# Mutating a minibinder against a Paniceae response regulator domain

The target was a response regulatory domain-containing protein from Paniceae, possibly just one domain of it: MVLDDLAHALKNLSQSSFIPLILVKEHVLAYVFFWNEDRKASFFIYDILDVLHNDEFKQSVEALLFIPDNWNQNDHNGLLTEMDNNRKNKGLSGYKSGQYQYVLFVSGSYTHEHELATQGVDNIITKQCPRLCLEVVKIVRDLGYPV

The starting design was an 88-residue minibinder: MKIEFSKEQLALLLEYAGPEEMTEEEVEGLARLAVYYPYYQQKGERDVGEALEELAAQNPPSPEEQAELDRQAEEIRDQMLAILEARR

The two are predicted to dock like this:
């Protein structure tokens, strides 16, 4: 292999990677935009548990005004009805209004999807609230938890 | 493989990824990220995020795949530039 051919190959690979990585290092939140369903589910099932009952987390989530206060007046393709029934079967009340309650509903829906007739939880949540995962991850990172 | 984003998805990505005034080079970089991240994610790479540069070095796309990814990145770049121009 001639030296010039190797240098050209390395330069092309470097250029292909260089620009995206410089930009992305300044805005790590952009990687969350590209999370697939499995990674989003892992976040809402497991990563969020460290902060879910933290008062600062609750306060920060209540500031997410892109979530309507009355979000629970929509059945979400039957998902809310099933999740409310799941809670009633455990002796708990259904989900209430407010943004924090919506996050509890989302976390529960991913956690219990295998028990539901409603399928495609990620598709339902992403369609109705495309900002949710990005903003909740931001809140978790701002509280100092790794994600 | 075709990697596509709606106008709304691209607007959201631009809001979270970069400063309000991005150079064309920065927009091109983000557009390249938008095709290369899903490309490696679909190949089963679990830790694509910060490992993207390393993945590209160790498992580069074939020349044909890279040409297709780069063409799609150019389309996404043009869409992003149009969104940014409309905001001005």

At the outset, the binder's first two helices met a greasy patch around the target's Y31, F33, F34 and L134, bordered by the charged R131 and E135. All structures and outcomes here came from computation, and none were measured in a lab. Each mutant was compared with the parent, meaning the best design so far.

## Helix 1 and the surface around the target's Y31

The first mutant combined E15D and A17N. Binder E15 had formed a salt bridge with target R131, and A17 a backbone hydrogen bond with target H27. Predicted affinity fell. N17 kept its bond, but D15 had no stable partner, and the binder shifted, losing hydrogen bonds to target Y31 and N36. Aspartate may have been too short for the bridge.

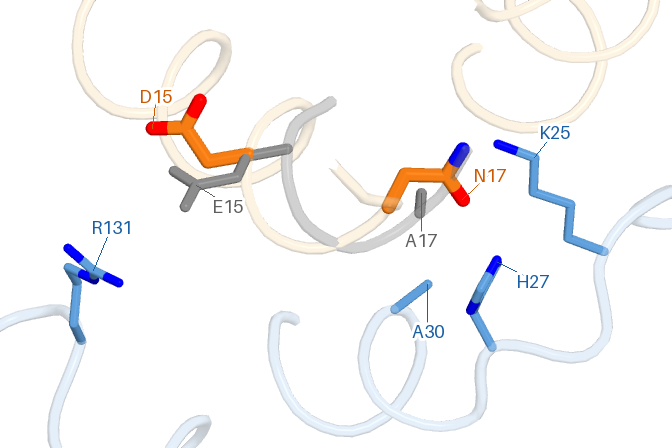
E15D and A17N near target H27 and R131, with old side chains in gray, new ones in orange and target residues in blue. Each close-up shows one of several predicted models, with close polar atoms joined by dashes; only those that persist from model to model count as bonds in the text.

Next came A34V, G49Q and E53M. Binder A34 had rested on target F34, G49's backbone had bonded to target Y31, and E53 had touched target S17 and L21. The predicted loss was large, with no reliable binding mode to inspect. Extra bulk at 34 or 49 might have crowded the interface.

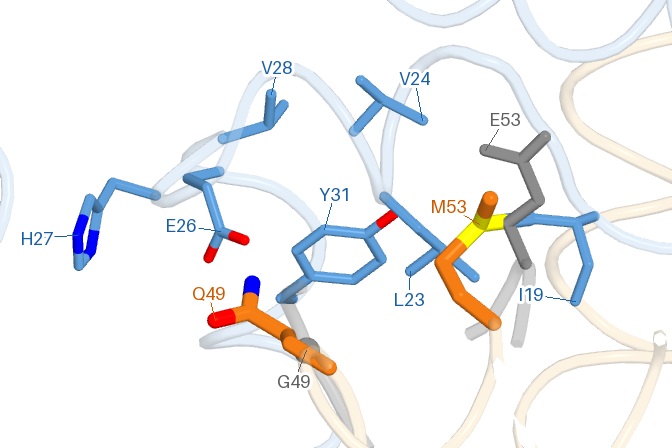
G49Q and E53M with target V24, H27 and Y31.

G29M and G49V replaced two binder glycines, one grazing target I19 and P20, the other bonded to target Y31. This pair scored far below the parent and could not be placed with confidence. Branched valine suits helices poorly, but the two effects could not be separated.

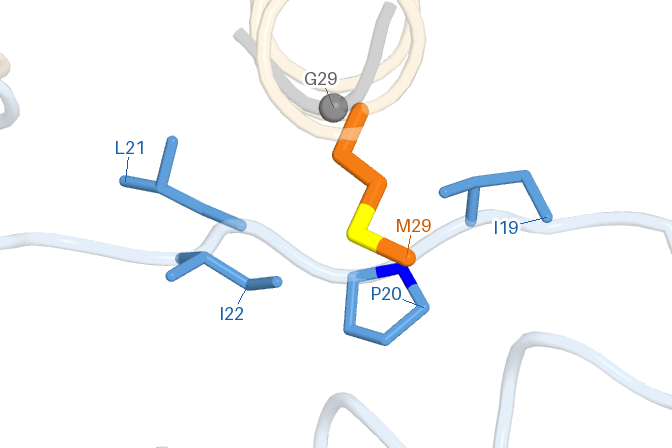
G29M beside target I19, P20, L21 and I22.

Another mutant carried L12Q, L13F and Q66T. Both binder leucines had packed against target F33, with L12 also reaching P130, R131 and L134, and L13 reaching F34. Binder Q66 had no lasting contact. Predicted affinity dropped steeply, and the complex was uncertain. A polar amide and a larger ring may both have fitted this patch badly.

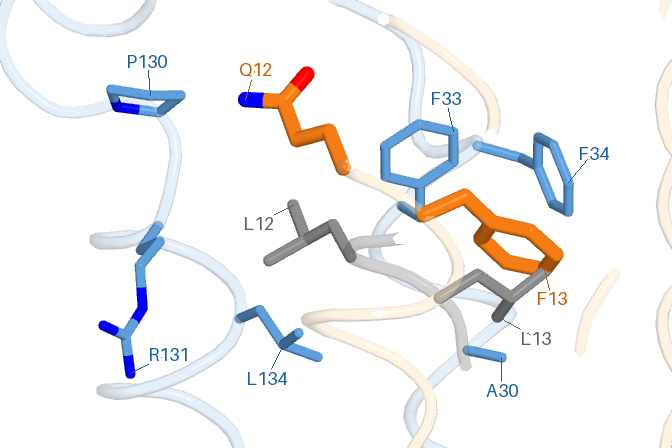
L12Q and L13F with target F33, F34, P130 and L134.

Y16H, A34L and Q41R came together. Binder Y16 had lain against target L29 and L134 while hydrogen bonding to R131 and E135. A34 had touched target F34, and Q41 had bonded to the backbone of target F34 and N36. The mutant badly underperformed in silico, yielding no trustworthy structure. Histidine probably could not match tyrosine's reach, though any of the three mutations could have been responsible.

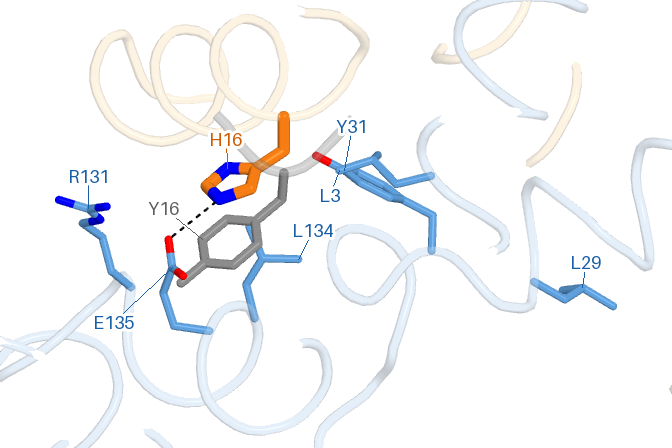
Y16H among target L29, R131, L134 and E135.

## Helix 2 and its neighbors

L33V trimmed a binder leucine that had packed on target V24, Y31 and F34, while E50Q neutralized a glutamate brushing target Y31. Predicted affinity rose, and this became the parent. The binder moved: V33 kept target Y31 and F34 but traded V24 for L21, Q50 had no steady partner, and G49 lost its bond. A smaller side chain may have eased the fit, but the contacts offered no clear explanation.

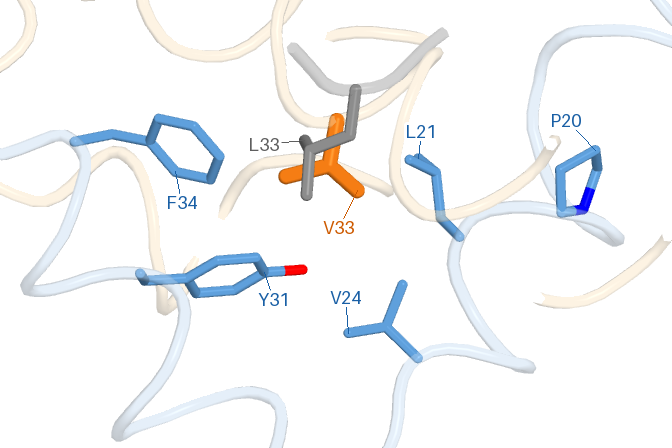
L33V with target L21, V24, Y31 and F34.

G29A was paired with Q41V. Binder G29 had only skimmed target L21, whereas Q41 still bonded to the backbone of target F34 and N36. A large predicted loss followed, without a dependable complex. Valine's side chain cannot form hydrogen bonds, making Q41V the more obvious suspect.

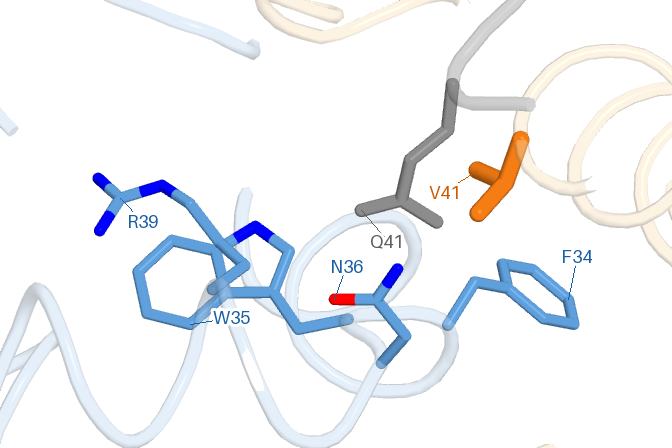
Q41V near target F34, W35 and N36.

F5L, A17N and V33Y followed. Binder F5 had touched target F33 and F34, A17 no longer held a contact, and V33 sat against target L21, Y31 and F34. These mutations were expected to hurt severely, and no convincing placement emerged. Tyrosine may have overfilled the space at 33, while leucine offered less surface at 5.

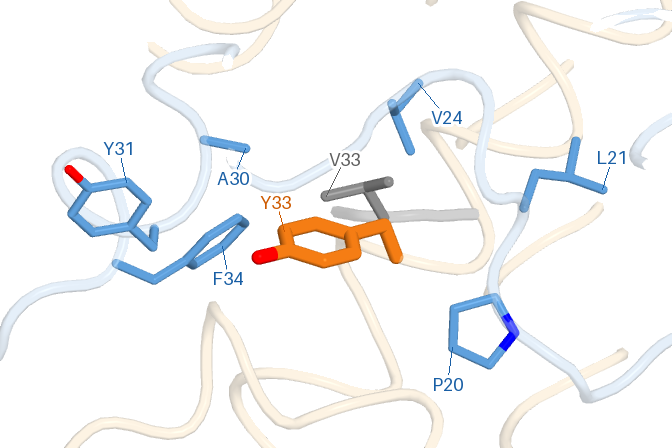
V33Y with target L21, Y31 and F34.

The next mutant held G18P, A34S and E53Q. Of those binder residues, only A34 had a steady contact, with target F34. It scored above the parent, and all three mutations were carried forward. In a shifted pose, P18 packed on target I22, L23 and V28, S34 stayed on F34, and Q53 met V24. Binder helix 1 also gained contacts with target A30 and F33. Proline plausibly stiffened its loop while supplying a nonpolar surface, though it was not tested alone.

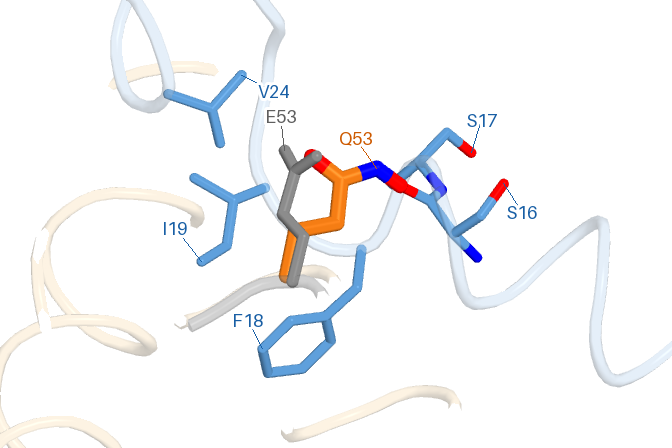
E53Q near target I19 and V24, with the old binder laid onto the new pose.

Q9W, E26V and Q41K altered binder residues that had touched, respectively, target F33, target I22, and the backbone of target F34 and N36. Predicted affinity fell sharply, leaving the binding mode unresolved. Arginine, valine and lysine at 41 had now all appeared in heavy predicted losses, suggesting that glutamine's amide mattered, although other mutations always came along.

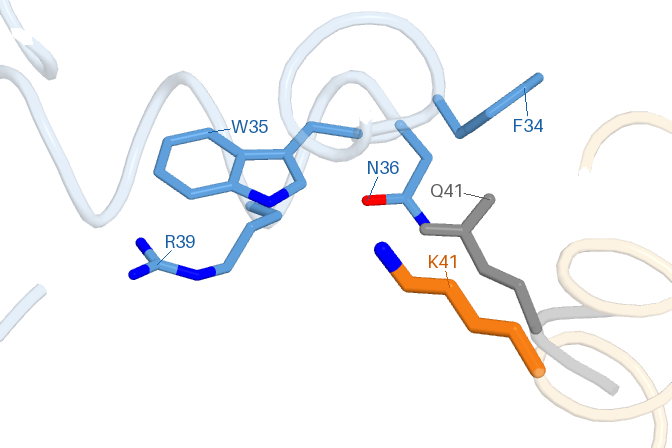
Q41K near target F34 and N36, with the mutant laid onto the parent's pose.

## The target's I19 to V24 stretch and the flanking contacts

P18G, G44Y and G49P were tried together. Binder P18 had covered target I22, L23 and V28, G44 had no stable contact, and G49 grazed target Y31. The mutant scored well below the parent. G18 lost the packing, Y44 found none, and P49 remained marginal. The binder shifted off target A30, perhaps because its loop had loosened or because proline strained helix 3.

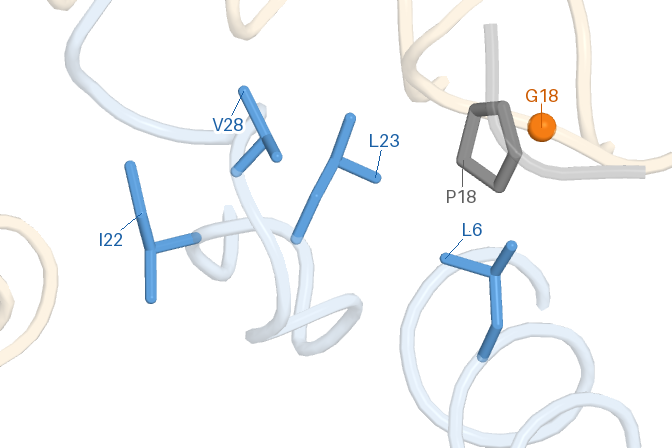
P18G with target I22, L23 and V28.

R32I and L52Y replaced a binder arginine that had bonded to the backbone of target F18 and a leucine resting on target I19. The pair underperformed in silico. I32 reached target A7, and Y52 met target L10, L13 and L21, but the rearrangement cost contacts with F18, I22 and L23. It also put binder E25 near target D4, where like charges may have offset the new packing.

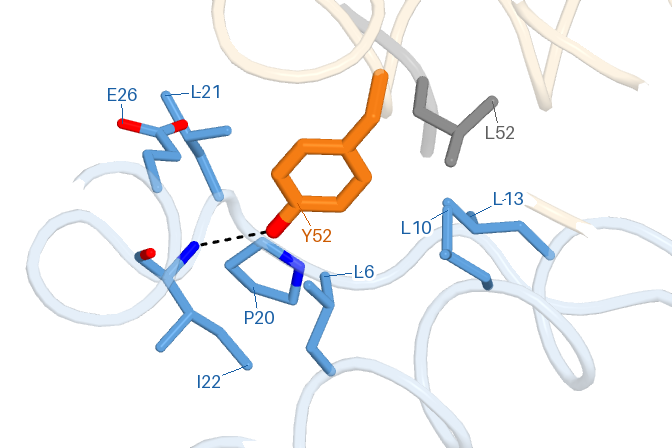
L52Y among target L10, L13 and L21.

Q9V, E26R and Q53E changed binder residues that had packed on target F33, I22 and V24, respectively. The result was a large predicted loss. V9 and R26 kept their partners, R26 adding target P20, but E53 disengaged, and helix 1 slipped from target A30 and L134. Restoring a charge at 53 may have been costly beside a nonpolar surface.

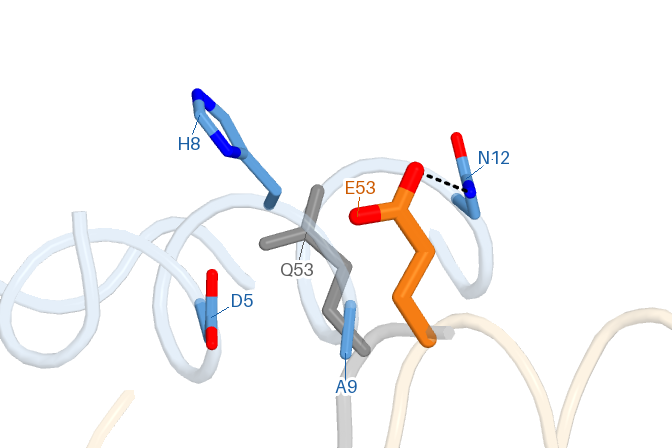
Q53E with target D5, H8, A9 and N12, with the old binder laid onto the new pose.

F5Y, L13A and E15G involved the binder's N-terminal end, where F5 and L13 had packed on target F33 and F34, and E15 had paired with target R131. Predicted affinity plunged, and no credible complex was found. Removing both a leucine's bulk and a salt bridge probably left too little to hold helix 1.

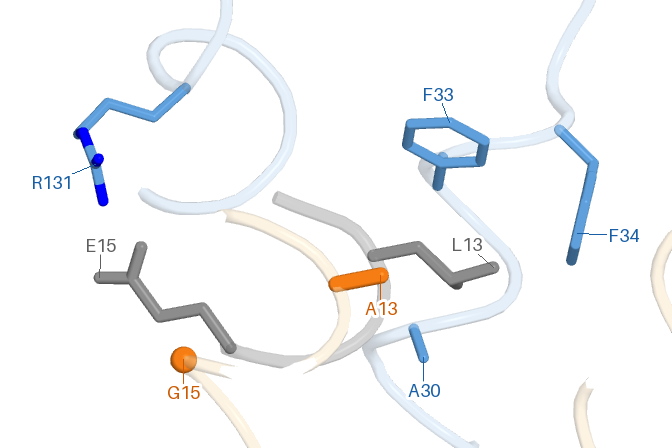
L13A and E15G near target F33, F34 and R131, with the mutant laid onto the parent's pose.

Then came E25N, G29Y and R46Q. Binder E25 and G29 had just brushed target P20, G29 also skimming L23, while R46 had no steady partner. The set brought a predicted gain and became the parent. Y29 nestled among target L10, L13, I19, P20, L23 and V24, N25 touched L10, and Q46 stayed free. Binder R32 moved from target F18 to K11, and two other packing contacts lapsed. Filling a hydrophobic hollow with a ring was the likeliest benefit. The earlier predicted losses with methionine and alanine at 29 may have reflected their companion mutations or different parents.

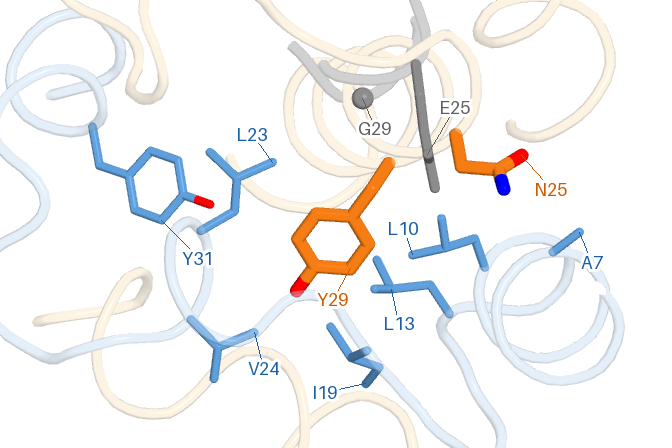
G29Y and E25N with target L10, L13, I19, L23 and V24.

Y16L, M22I and Y36H formed another mutant. Binder Y16 had packed on target A30 and L134 and bonded to R131 and E135, while M22 and Y36 only grazed target L23 and L13, respectively. It scored far below the parent, with no reliable pose. As with histidine earlier, losing tyrosine's combination of ring and hydroxyl was a plausible cause.

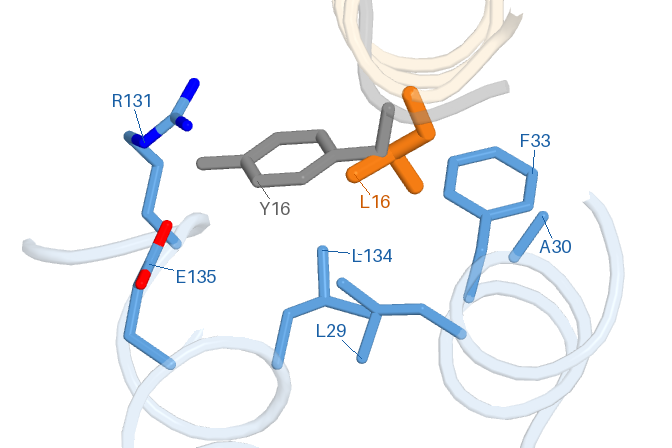
Y16L with target A30, R131, L134 and E135.

P18G and Q50E restored two starting residues. Binder P18 had packed on target I22 and L23, and Q50 had lightly touched target H27. The reversions were expected to hurt considerably. Neither new residue held a contact, binder L13 and Y16 left target A30, and Y29 left target P20. Both mutants containing P18G had lost the A30 contacts, hinting that proline helped seat helix 1.

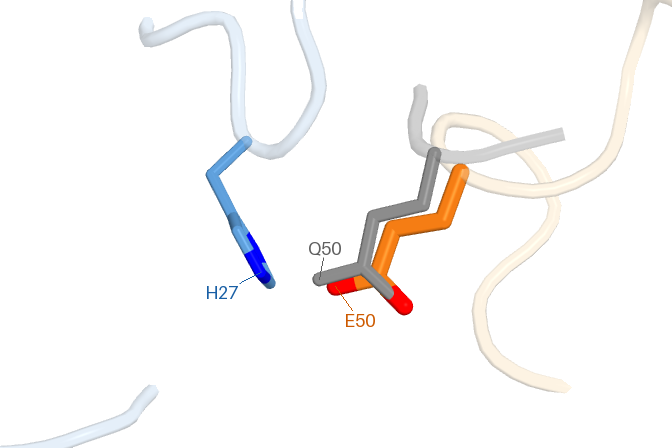
Q50E beside target H27.

## Helices 2 and 3 at the hydrophobic hollow

Y29D and Q53M changed the binder tyrosine in the hollow and a glutamine lying against target L13 and I19. Predicted affinity fell a long way. The binder shifted, leaving D29 on target I22 alone and M53 barely reaching L23. A short, charged side chain was probably a poor substitute for a ring among leucines.

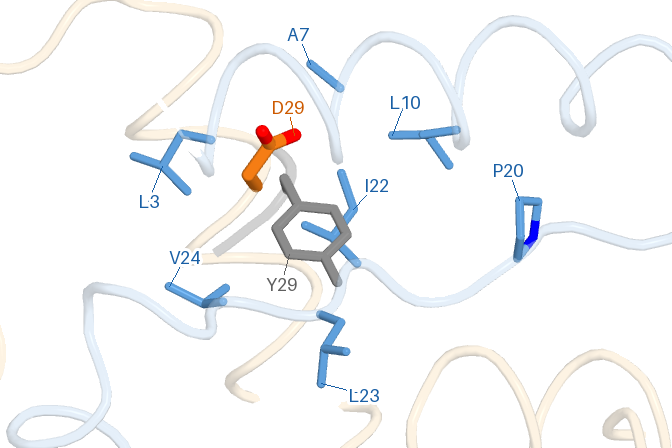
Y29D with target L10, P20, I22, L23 and V24.

Y37F and Q53F placed phenylalanines where binder Y37 had touched target F34 and Q53 had touched target L13 and I19. The predicted loss was large. F37 packed on target Y31 and F34, and F53 on L6, L10 and I19, yet the shifted binder lost its contacts with target A30 and P20. New local packing seemingly came at the expense of the overall fit.

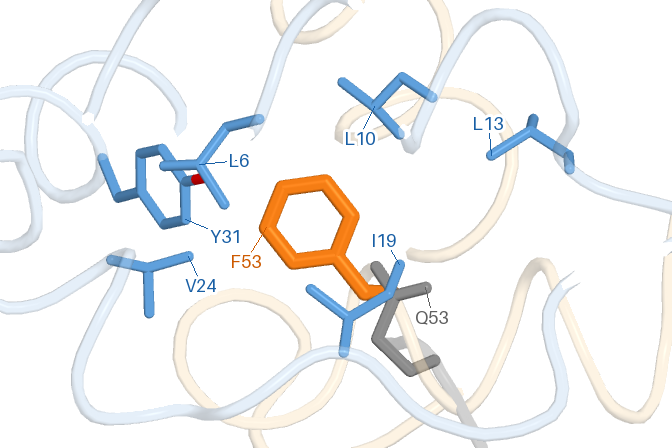
Q53F among target L6, L10, L13 and I19.

## What the target wants from a binder

The best design carried G18P, E25N, G29Y, L33V, A34S, R46Q, E50Q and E53Q. It scored far above the start, with a confidently modelled interface: MKIEFSKEQLALLLEYAPPEEMTENEVEYLARVSVYYPYYQQKGEQDVGQALQELAAQNPPSPEEQAELDRQAEEIRDQMLAILEARR

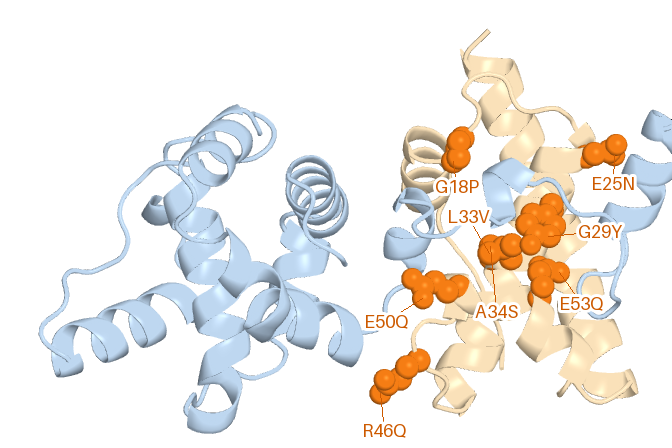
The final complex, with the target in pale blue, the binder in pale orange and side chains that differ from the start as orange spheres.

The predictions favored covering two hydrophobic areas at once. Around the target's A30, F33, F34 and L134, that meant binder F5, L12, L13 and Y16, supported by Y37 and compact residues at 33 and 34. In the hollow lined by the target's L10, L13, I19, P20, L23 and V24, it meant tyrosine at binder position 29, with proline at 18 against the neighboring target I22 and L23.

At the edges, the favored designs kept polar side chains of suitable reach: binder E15 for target R131, Y16 for target R131 and E135, and Q41 for the backbone of target F34 and N36. At binder position 53, neutral glutamine appeared preferable to glutamate, methionine or phenylalanine.

The predictions argued against shrinking or adding polarity to helix 1's leucines, returning glycine to 18, putting an acid at 29, or adding bulk at 33 and 34. Extra packing did not pay when helix 1 slid off target A30. Because every mutant combined mutations, each preference for a single position remains an inference.